Researcher: The site centres on a serine, the one that in acyl carrier proteins normally bears the phosphopantetheine arm.

The target is a bacterial acyl carrier protein: MQISMQTVKTLFEKIGRNDINENTQDLIGEDIIDSVDMMKLIIEIEKLFNQPLNAKFIIPDNFQDFQSIQKMLEQAMN

The starting design is an 87-residue minibinder: SNELSEGELEELIERETAKQDRILRLMIDDLRRRVRRARRAVAASSSDAPEALEAAIEKDESITSFIEDFAEFSGKSPEEVLAAALQ

Folding the sequences together gives this model.
């Protein structure tokens, strides 16, 4: 499945983080998002795709930027 | 069949449990880091009293907001979460 940057942007908007965009880097490493943000993203991801996100994908490296989230979703979602 | 078998239900429960466990571990580690930062800040202000740390946590909206979200996700009360964070 191909995932667009707009899809990732929409996920951040749903959790109230309109300040984050495709140019924002090192989200976890620079403490721009925290584990609560990750929890909210996971919830919105599962709502959007109507399927569970496997626990193996729930690691900080997969949430560092839009490109990392995009690649994770392309691997995790049908 | 339009019904989940007992085996399918068990697999679903296991997957959701593994996911919840991973998220809870990330949140617990994050909360502990926040409390450690608050503890260091209180120590720098020449107070080591446990009451000073608790007051600092209660005044810090970023920590209290985190505690409330964690409580909602975990099914624990904010009081239980705060007590665990202070240990």
């Amino acid at each position: 499945m191909q995932i667009s940057m707009q899809t990732v942007k929409t996920l951040f908007e749903k959790i109230g983080r309109n300040d984050i965009n495709e140019n924002t880097q090192d989200l976890i490493g620079e403490d721009i998002i925290d584990s609560v943000d990750m929890m909210k993203l996971i919830i919105e991801i599962e709502k959007l795709f109507n399927q569970p996100l496997n626990a193996k994908f729930i690691i900080p490296d997969n949430f560092q930027d839009f490109q990392s989230i995009q690649k994770m979703l392309e691997q995790a979602m049908n | 069949s339009n019904e989940l078998s007992e085996g399918e239900l068990e697999e679903l429960i296991e997957r959701e449990t593994a996911k919840q466990d991973r998220i809870l571990r990330l949140m617990i580690d994050d909360l502990r880091r926040r409390v450690r930062r608050a503890r260091r800040a209180v120590a720098a202000s020449s107070s080591d009293a446990p009451e000073a740390l608790e007051a600092a946590i209660e005044k810090d909206e970023s920590i209290t907001s985190f505690i409330e979200d964690f409580a909602e996700f975990s099914g624990k009360s904010p009081e239980e979460v705060l007590a665990a964070a202070l240990q």

Modeller: That serine is the target's Ser35, and the binder meets the surrounding surface with helices 1 and 3. All structures and binding effects here are computed, not measured.

Researcher: The binder's Arg34, in helix 1, forms a salt bridge with the target's Asp34. Would R34E hurt how this binder sticks?

Modeller: No, it's predicted to help, and this becomes the running best. Binder Glu34 has no lasting contact, but binder Phe66 now reaches target Asp34. Binder Asp30 stops crowding that like charge and no longer packs against target Ser35. These shifts may outweigh the lost bridge.

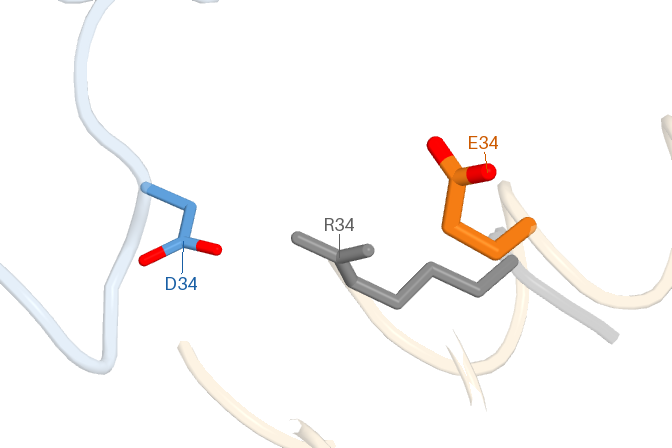
R34E near target Asp34, with the old side chain gray, the new one orange and target residues blue. Dashes in these pictures mark polar contacts in a single prediction; the discussion ignores those that don't recur across predictions.

Researcher: Binder Lys19, in helix 1, lies against target Glu46 and Ile58, pairing its charge with the glutamate. If I introduce K19H, does binding go down?

Modeller: Yes, predicted binding drops sharply. No reliable bound arrangement emerges. Histidine is shorter and mostly uncharged, so it probably cannot keep the salt bridge.

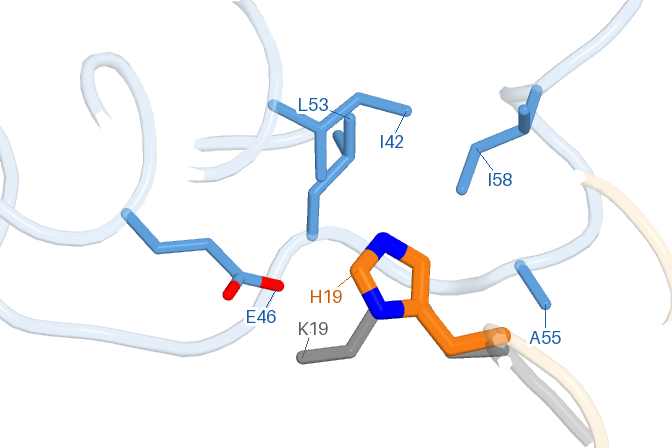
K19H among target Ile42, Glu46, Leu53, Ala55 and Ile58.

Researcher: The binder's new Glu34 has no steady partner. Is binding stronger or weaker with E34N?

Modeller: Stronger, by prediction, and the edit is carried forward. Asparagine finds no steady partner either, and binder Asp30 is back near target Asp34. The contacts don't explain the gain, though shedding a negative charge near an acidic loop might help.

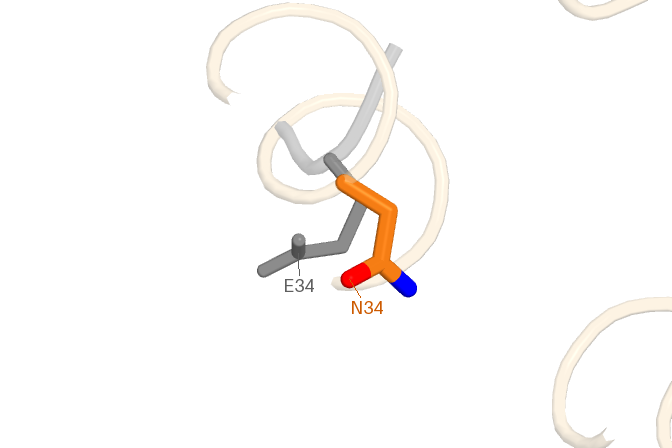
E34N, with no target residue close enough to draw.

Researcher: Binder Asp30, in helix 1, hydrogen-bonds to the side chain and backbone of target Ser35, close to the like-charged target Asp34. Is D30Q neutral for binding?

Modeller: No, it's predicted to be very detrimental. Glutamine rests against target Asp34 without those hydrogen bonds, and binder Phe66 loses touch with that aspartate. Holding the serine seems to matter more than relieving the repulsion.

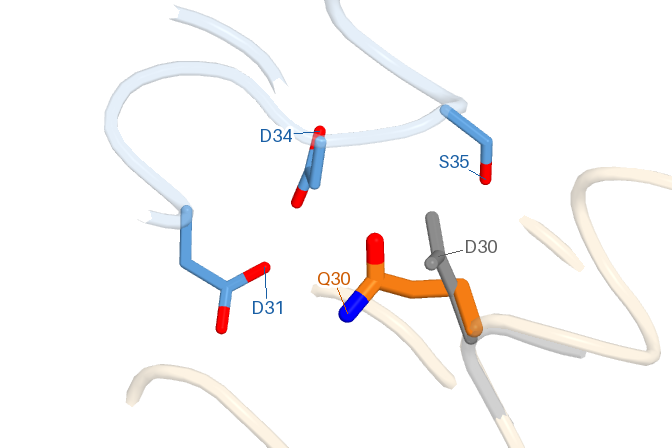
D30Q beside target Asp31, Asp34 and Ser35.

Researcher: Would D30A, replacing that same partner of target Ser35, hurt binding?

Modeller: Yes, it's predicted to hurt badly. The binder can't be placed with confidence, plausibly because alanine's methyl group cannot accept hydrogen bonds.

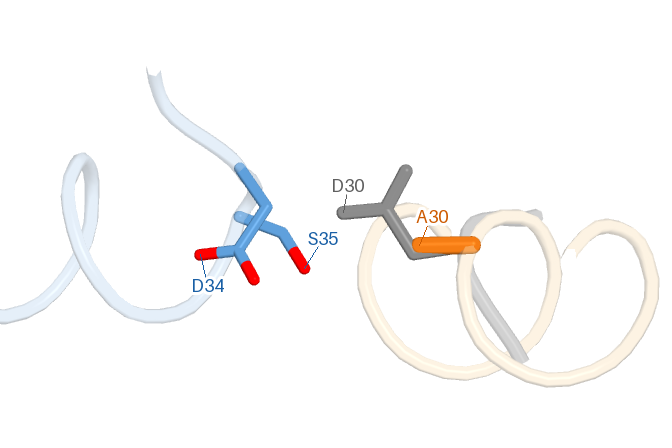
D30A laid onto the earlier design's pose, with target Asp34 and Ser35.

Researcher: In helix 3, binder Asp69 leans on target Val36. If I introduce D69Y, does binding go down?

Modeller: Yes, it's expected to fall steeply. The modelled complex becomes uncertain. A bulky ring may not fit there, and the edit also removes a negative charge near target Lys40.

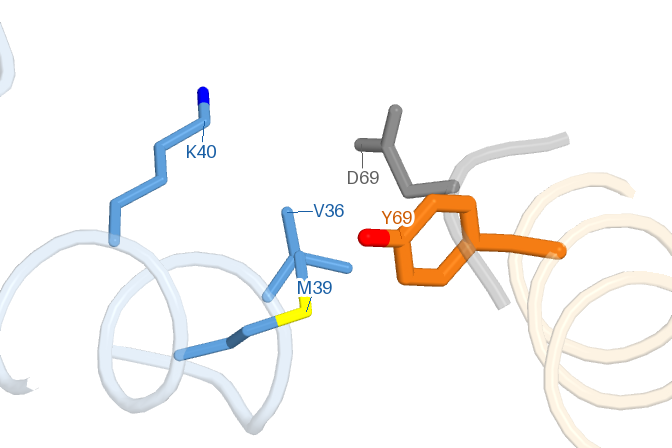
D69Y with target Val36, Met39 and Lys40.

Researcher: Back at binder Asp30, with its hydrogen bonds to target Ser35, pick the word for D30H: stronger or weaker?

Modeller: Far weaker, the prediction says. There is no trustworthy pose to inspect. Histidine can form hydrogen bonds, but its ring probably can't reproduce the geometry or charge of a small carboxylate.

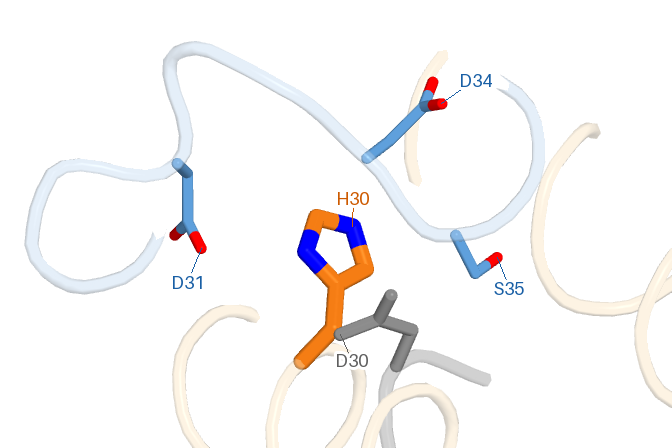
D30H beside target Asp31, Asp34 and Ser35.

Researcher: Binder Met27, in helix 1, covers target Ser35, Val36 and Met39, while binder Asp30 holds the serine. Is M27H/D30N a neutral change?

Modeller: No, it's computed to be highly detrimental. The binder has no clear placement. A flexible, greasy side chain turns polar while the aspartate loses its charge, and this design can't separate those effects.

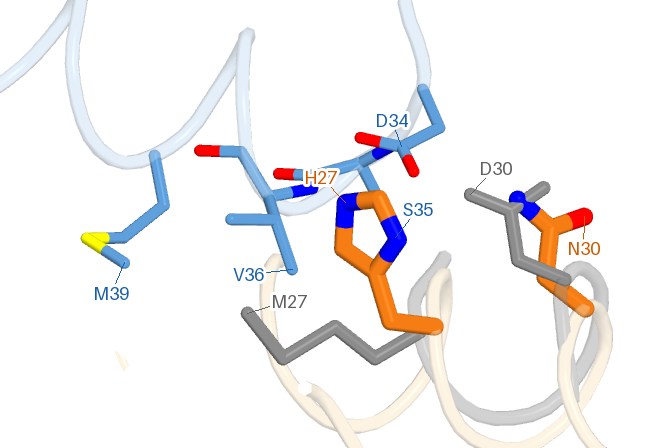
M27H/D30N laid onto the earlier design's pose, with target Asp34, Ser35, Val36 and Met39.

Researcher: Binder Glu72 and Ser74, in helix 3, make no lasting contact with the target. Would E72A/S74A hurt binding?

Modeller: No, it's predicted to help, and both edits join Asn34 in the running best. Neither alanine engages the target, so the contacts offer no explanation. Alanine's preference for helices could contribute, as could reduced negative charge, but neither edit can be credited alone.

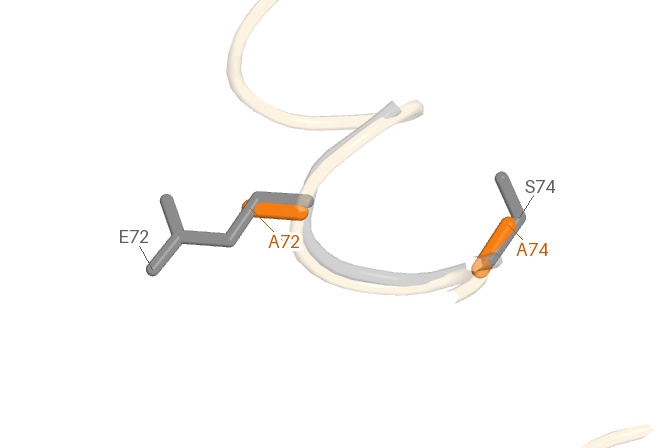
E72A/S74A, with no target residue near enough to show.

Researcher: In helix 1, binder Ala18 just grazes target Ala55, and binder Arg22 lies along target Ile58, hydrogen-bonding to its backbone. If I introduce A18F/R22K, does binding go down?

Modeller: Yes, the predicted drop is large. Binder Phe18, Lys19 and Lys22 all meet target Ala55, and Lys22 bonds to the backbone there and at Ile58, which it still touches. However, binder Lys19 stops packing against target Glu46, and binder Leu26 leaves target Pro60. The new contacts may come at the cost of shifting the helix.

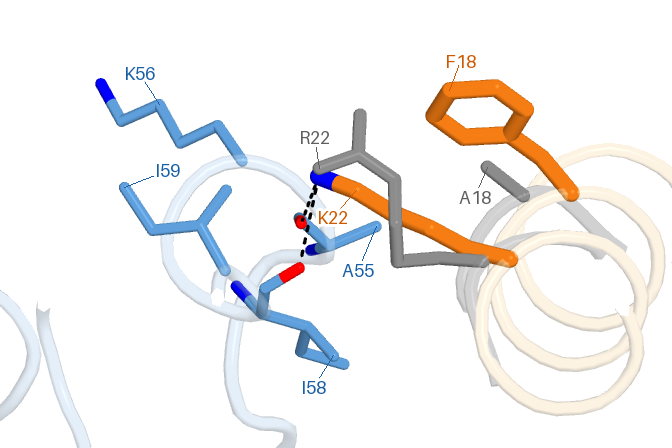
A18F/R22K with target Ala55, Lys56, Ile58 and Ile59.

Researcher: Ser1, in the loop at the binder's start, has no steady target partner. Is S1N stronger or weaker?

Modeller: Neither; predicted binding is about equal, and the running best keeps its serine. Asparagine likewise holds on to nothing, which probably explains the indifference.

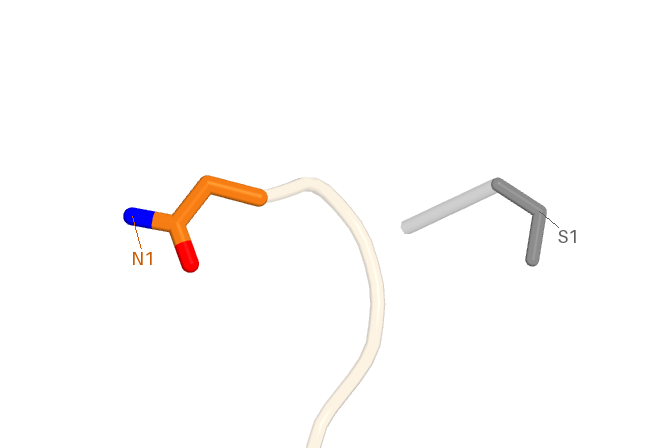
S1N, with the old binder laid onto the new pose and no target residue close enough to draw.

Researcher: Binder Arg22 holds target Ile58, and binder Met27 spans target Ser35, Val36 and Met39. Is R22M/M27Y neutral?

Modeller: No, it's predicted to do serious harm. No convincing complex emerges. Methionine can't donate arginine's hydrogen bond, and tyrosine may be too bulky at position 27; either or both could be responsible.

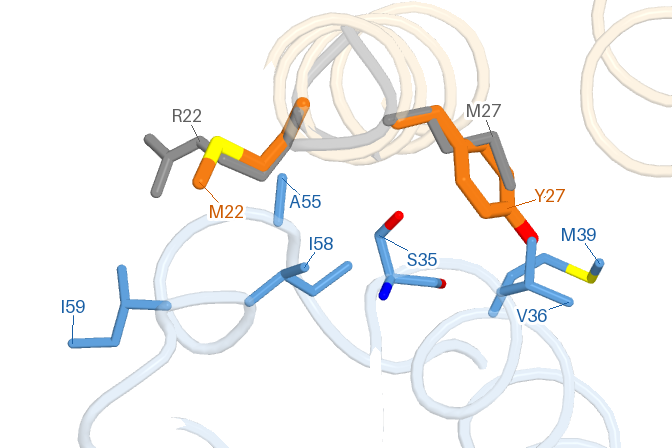
R22M/M27Y laid onto the earlier design's pose, with target residues including Ser35, Val36, Met39 and Ile58.

Researcher: Binder Lys19 pairs with target Glu46, and both it and binder Arg22 touch target Ile58. Would K19H/R22Y hurt binding?

Modeller: Yes, it's expected to hurt greatly. The binder's position is again unresolved. K19H alone is already very damaging in an earlier design's prediction, so this says little about the tyrosine.

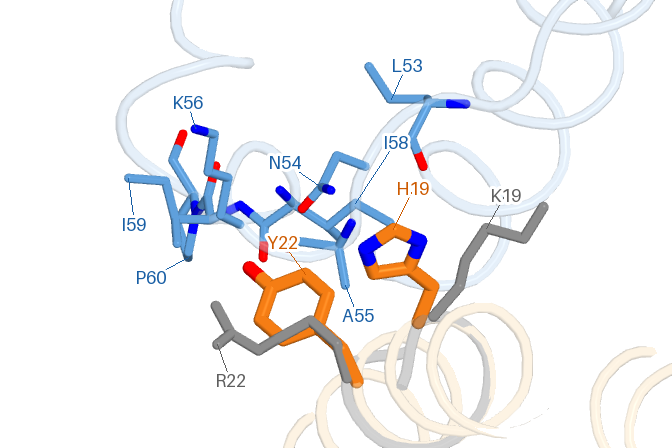
K19H/R22Y laid onto the earlier design's pose, with target residues including Leu53, Ala55, Ile58 and Pro60.

Researcher: Take binder Met27 by itself, over target Ser35, Val36 and Met39. If I introduce M27F, does binding go down?

Modeller: Yes, modelled binding drops. Phenylalanine touches the same residues, while binder Arg22 gains target Ala55 and binder Leu26 gains target Ser35. But binder Ile23 loses target Ile58, and binder Asp69 loses the salt bridge to target Lys40 that it has in the running best. A rigid ring probably displaces its neighbours where methionine adapts to them.

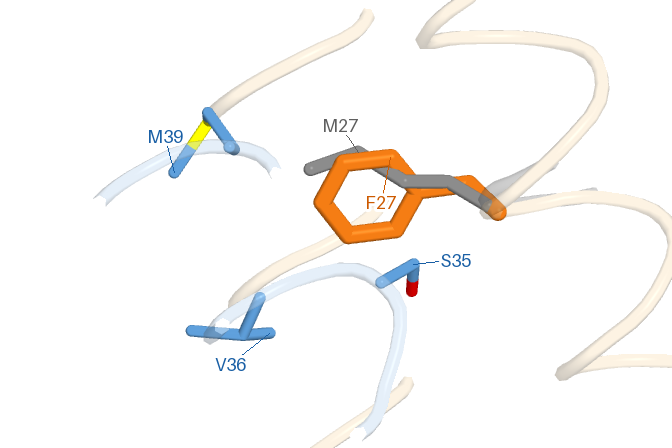
M27F against target Ser35, Val36 and Met39.

Researcher: Binder Leu26, in helix 1, nestles against target Met38 and Pro60. Is binding stronger or weaker with L26K?

Modeller: Much weaker, as computed. The docking is too uncertain to read contacts from. Lysine would put a charge against a nonpolar patch, probably losing surrounding water without compensation.

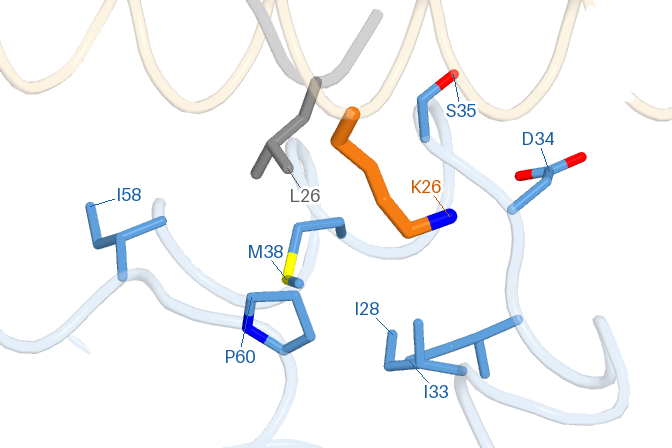
L26K with target residues including Ser35, Met38, Ile58 and Pro60.

Researcher: Binder Asp30 still hydrogen-bonds to target Ser35. With E72A/S74A now in place, is D30A neutral?

Modeller: No, it's again predicted to be severely detrimental. No dependable pose appears, suggesting that the helix 3 edits can't make up for losing the grip on the serine.

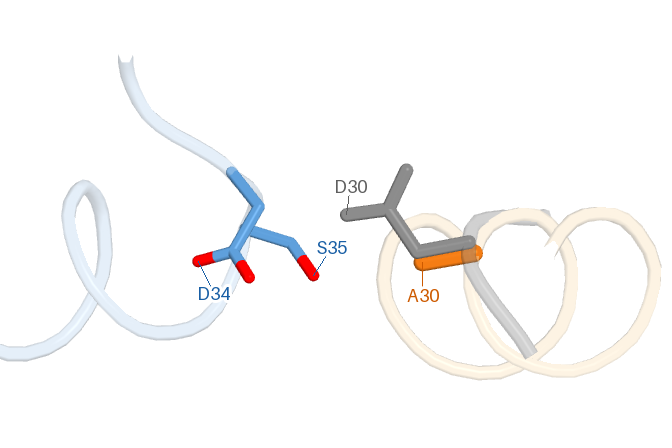
D30A overlaid on the earlier design's pose, beside target Asp34 and Ser35.

Researcher: Would D30N alone, at that same contact with target Ser35, hurt how the binder sticks?

Modeller: Yes, it's predicted to hurt a great deal. The binding arrangement is left in doubt. Asparagine is nearly aspartate's size, so the charged carboxylate itself probably matters. Target Ser35 sits at the start of a helix, where exposed backbone NH groups tend to welcome a negative charge.

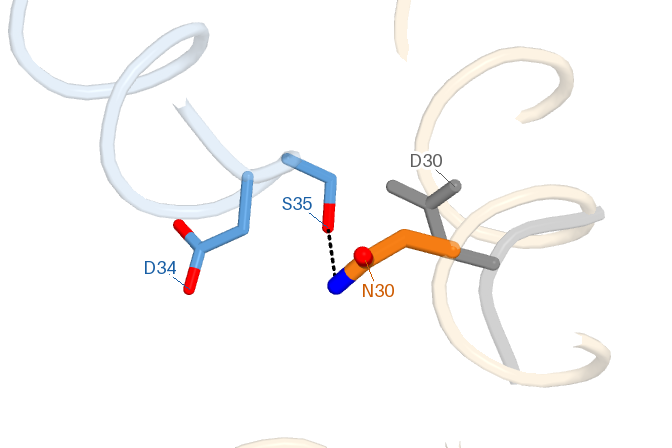
D30N beside target Asp34 and Ser35.

Researcher: In helix 1, binder Arg15 rests on target Pro52, and binder Arg22 touches target Ile58 and bonds to its backbone. If I introduce R15Y/R22L, does binding go down?

Modeller: Yes, predicted binding falls a long way. Binder Tyr15 bonds to the backbone of target Leu53 and Asn54 and lies against Asn54 and Ala55. Binder Leu22 still touches target Ile58, without the hydrogen bond. Meanwhile, binder Lys19, Ile23 and Leu26 lose their packing against target Glu46, Ile58 and Pro60, respectively. The pair seems to loosen the middle of the interface.

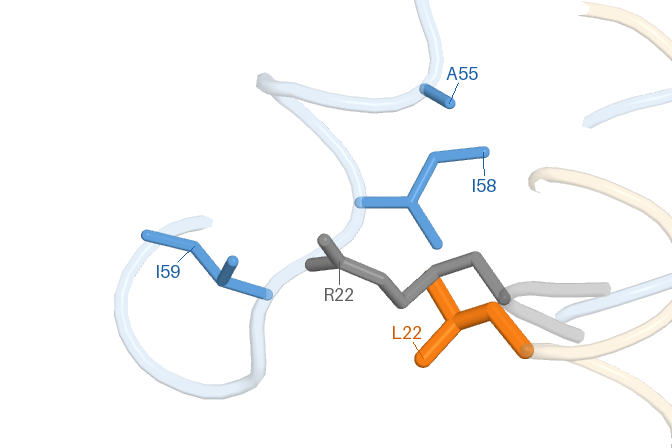
R22L with target Ala55, Ile58 and Ile59.

Researcher: Which design is best overall?

Modeller: The one carrying R34N/E72A/S74A relative to the start. It is predicted to bind far better than the starting design, with a confidently modelled interface.

Its sequence is: SNELSEGELEELIERETAKQDRILRLMIDDLRRNVRRARRAVAASSSDAPEALEAAIEKDESITSFIEDFAAFAGKSPEEVLAAALQ

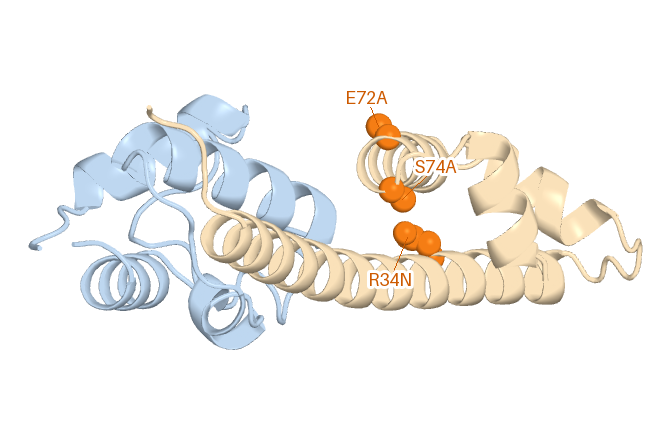
The whole final complex, with the target pale blue, the binder pale orange and the R34N/E72A/S74A side chains as orange spheres.

Researcher: So what does this target want from a binder?

Modeller: The predictions favor an aspartate at binder position 30, accepting hydrogen bonds from target Ser35 despite the acid next door. Glutamine, alanine, histidine and asparagine all fare far worse.

Around it they favor nonpolar binder side chains: Leu26 on target Met38 and Pro60, and flexible Met27 over target Ser35, Val36 and Met39. Binder Ile23, Phe66 and Phe73 extend that packing, though no edit tests them.

At the edges they favor complementary charges, with binder Lys19 facing target Glu46 and binder Asp69 facing target Lys40. Binder Arg33 pairs with target Asp31 but is untested. Binder Arg15 and Arg22 meet target Pro52 and Ile58, and the case for keeping them rests only on combined edits.

The predicted gains come from positions that end up with no steady target contact, so those are worth exploring. Avoid replacing the binder's Asp30, putting lysine at 26 or placing rings at 19, 27 or 69, and be wary of new contacts near target Ala55 that cost packing along the rest of helix 1.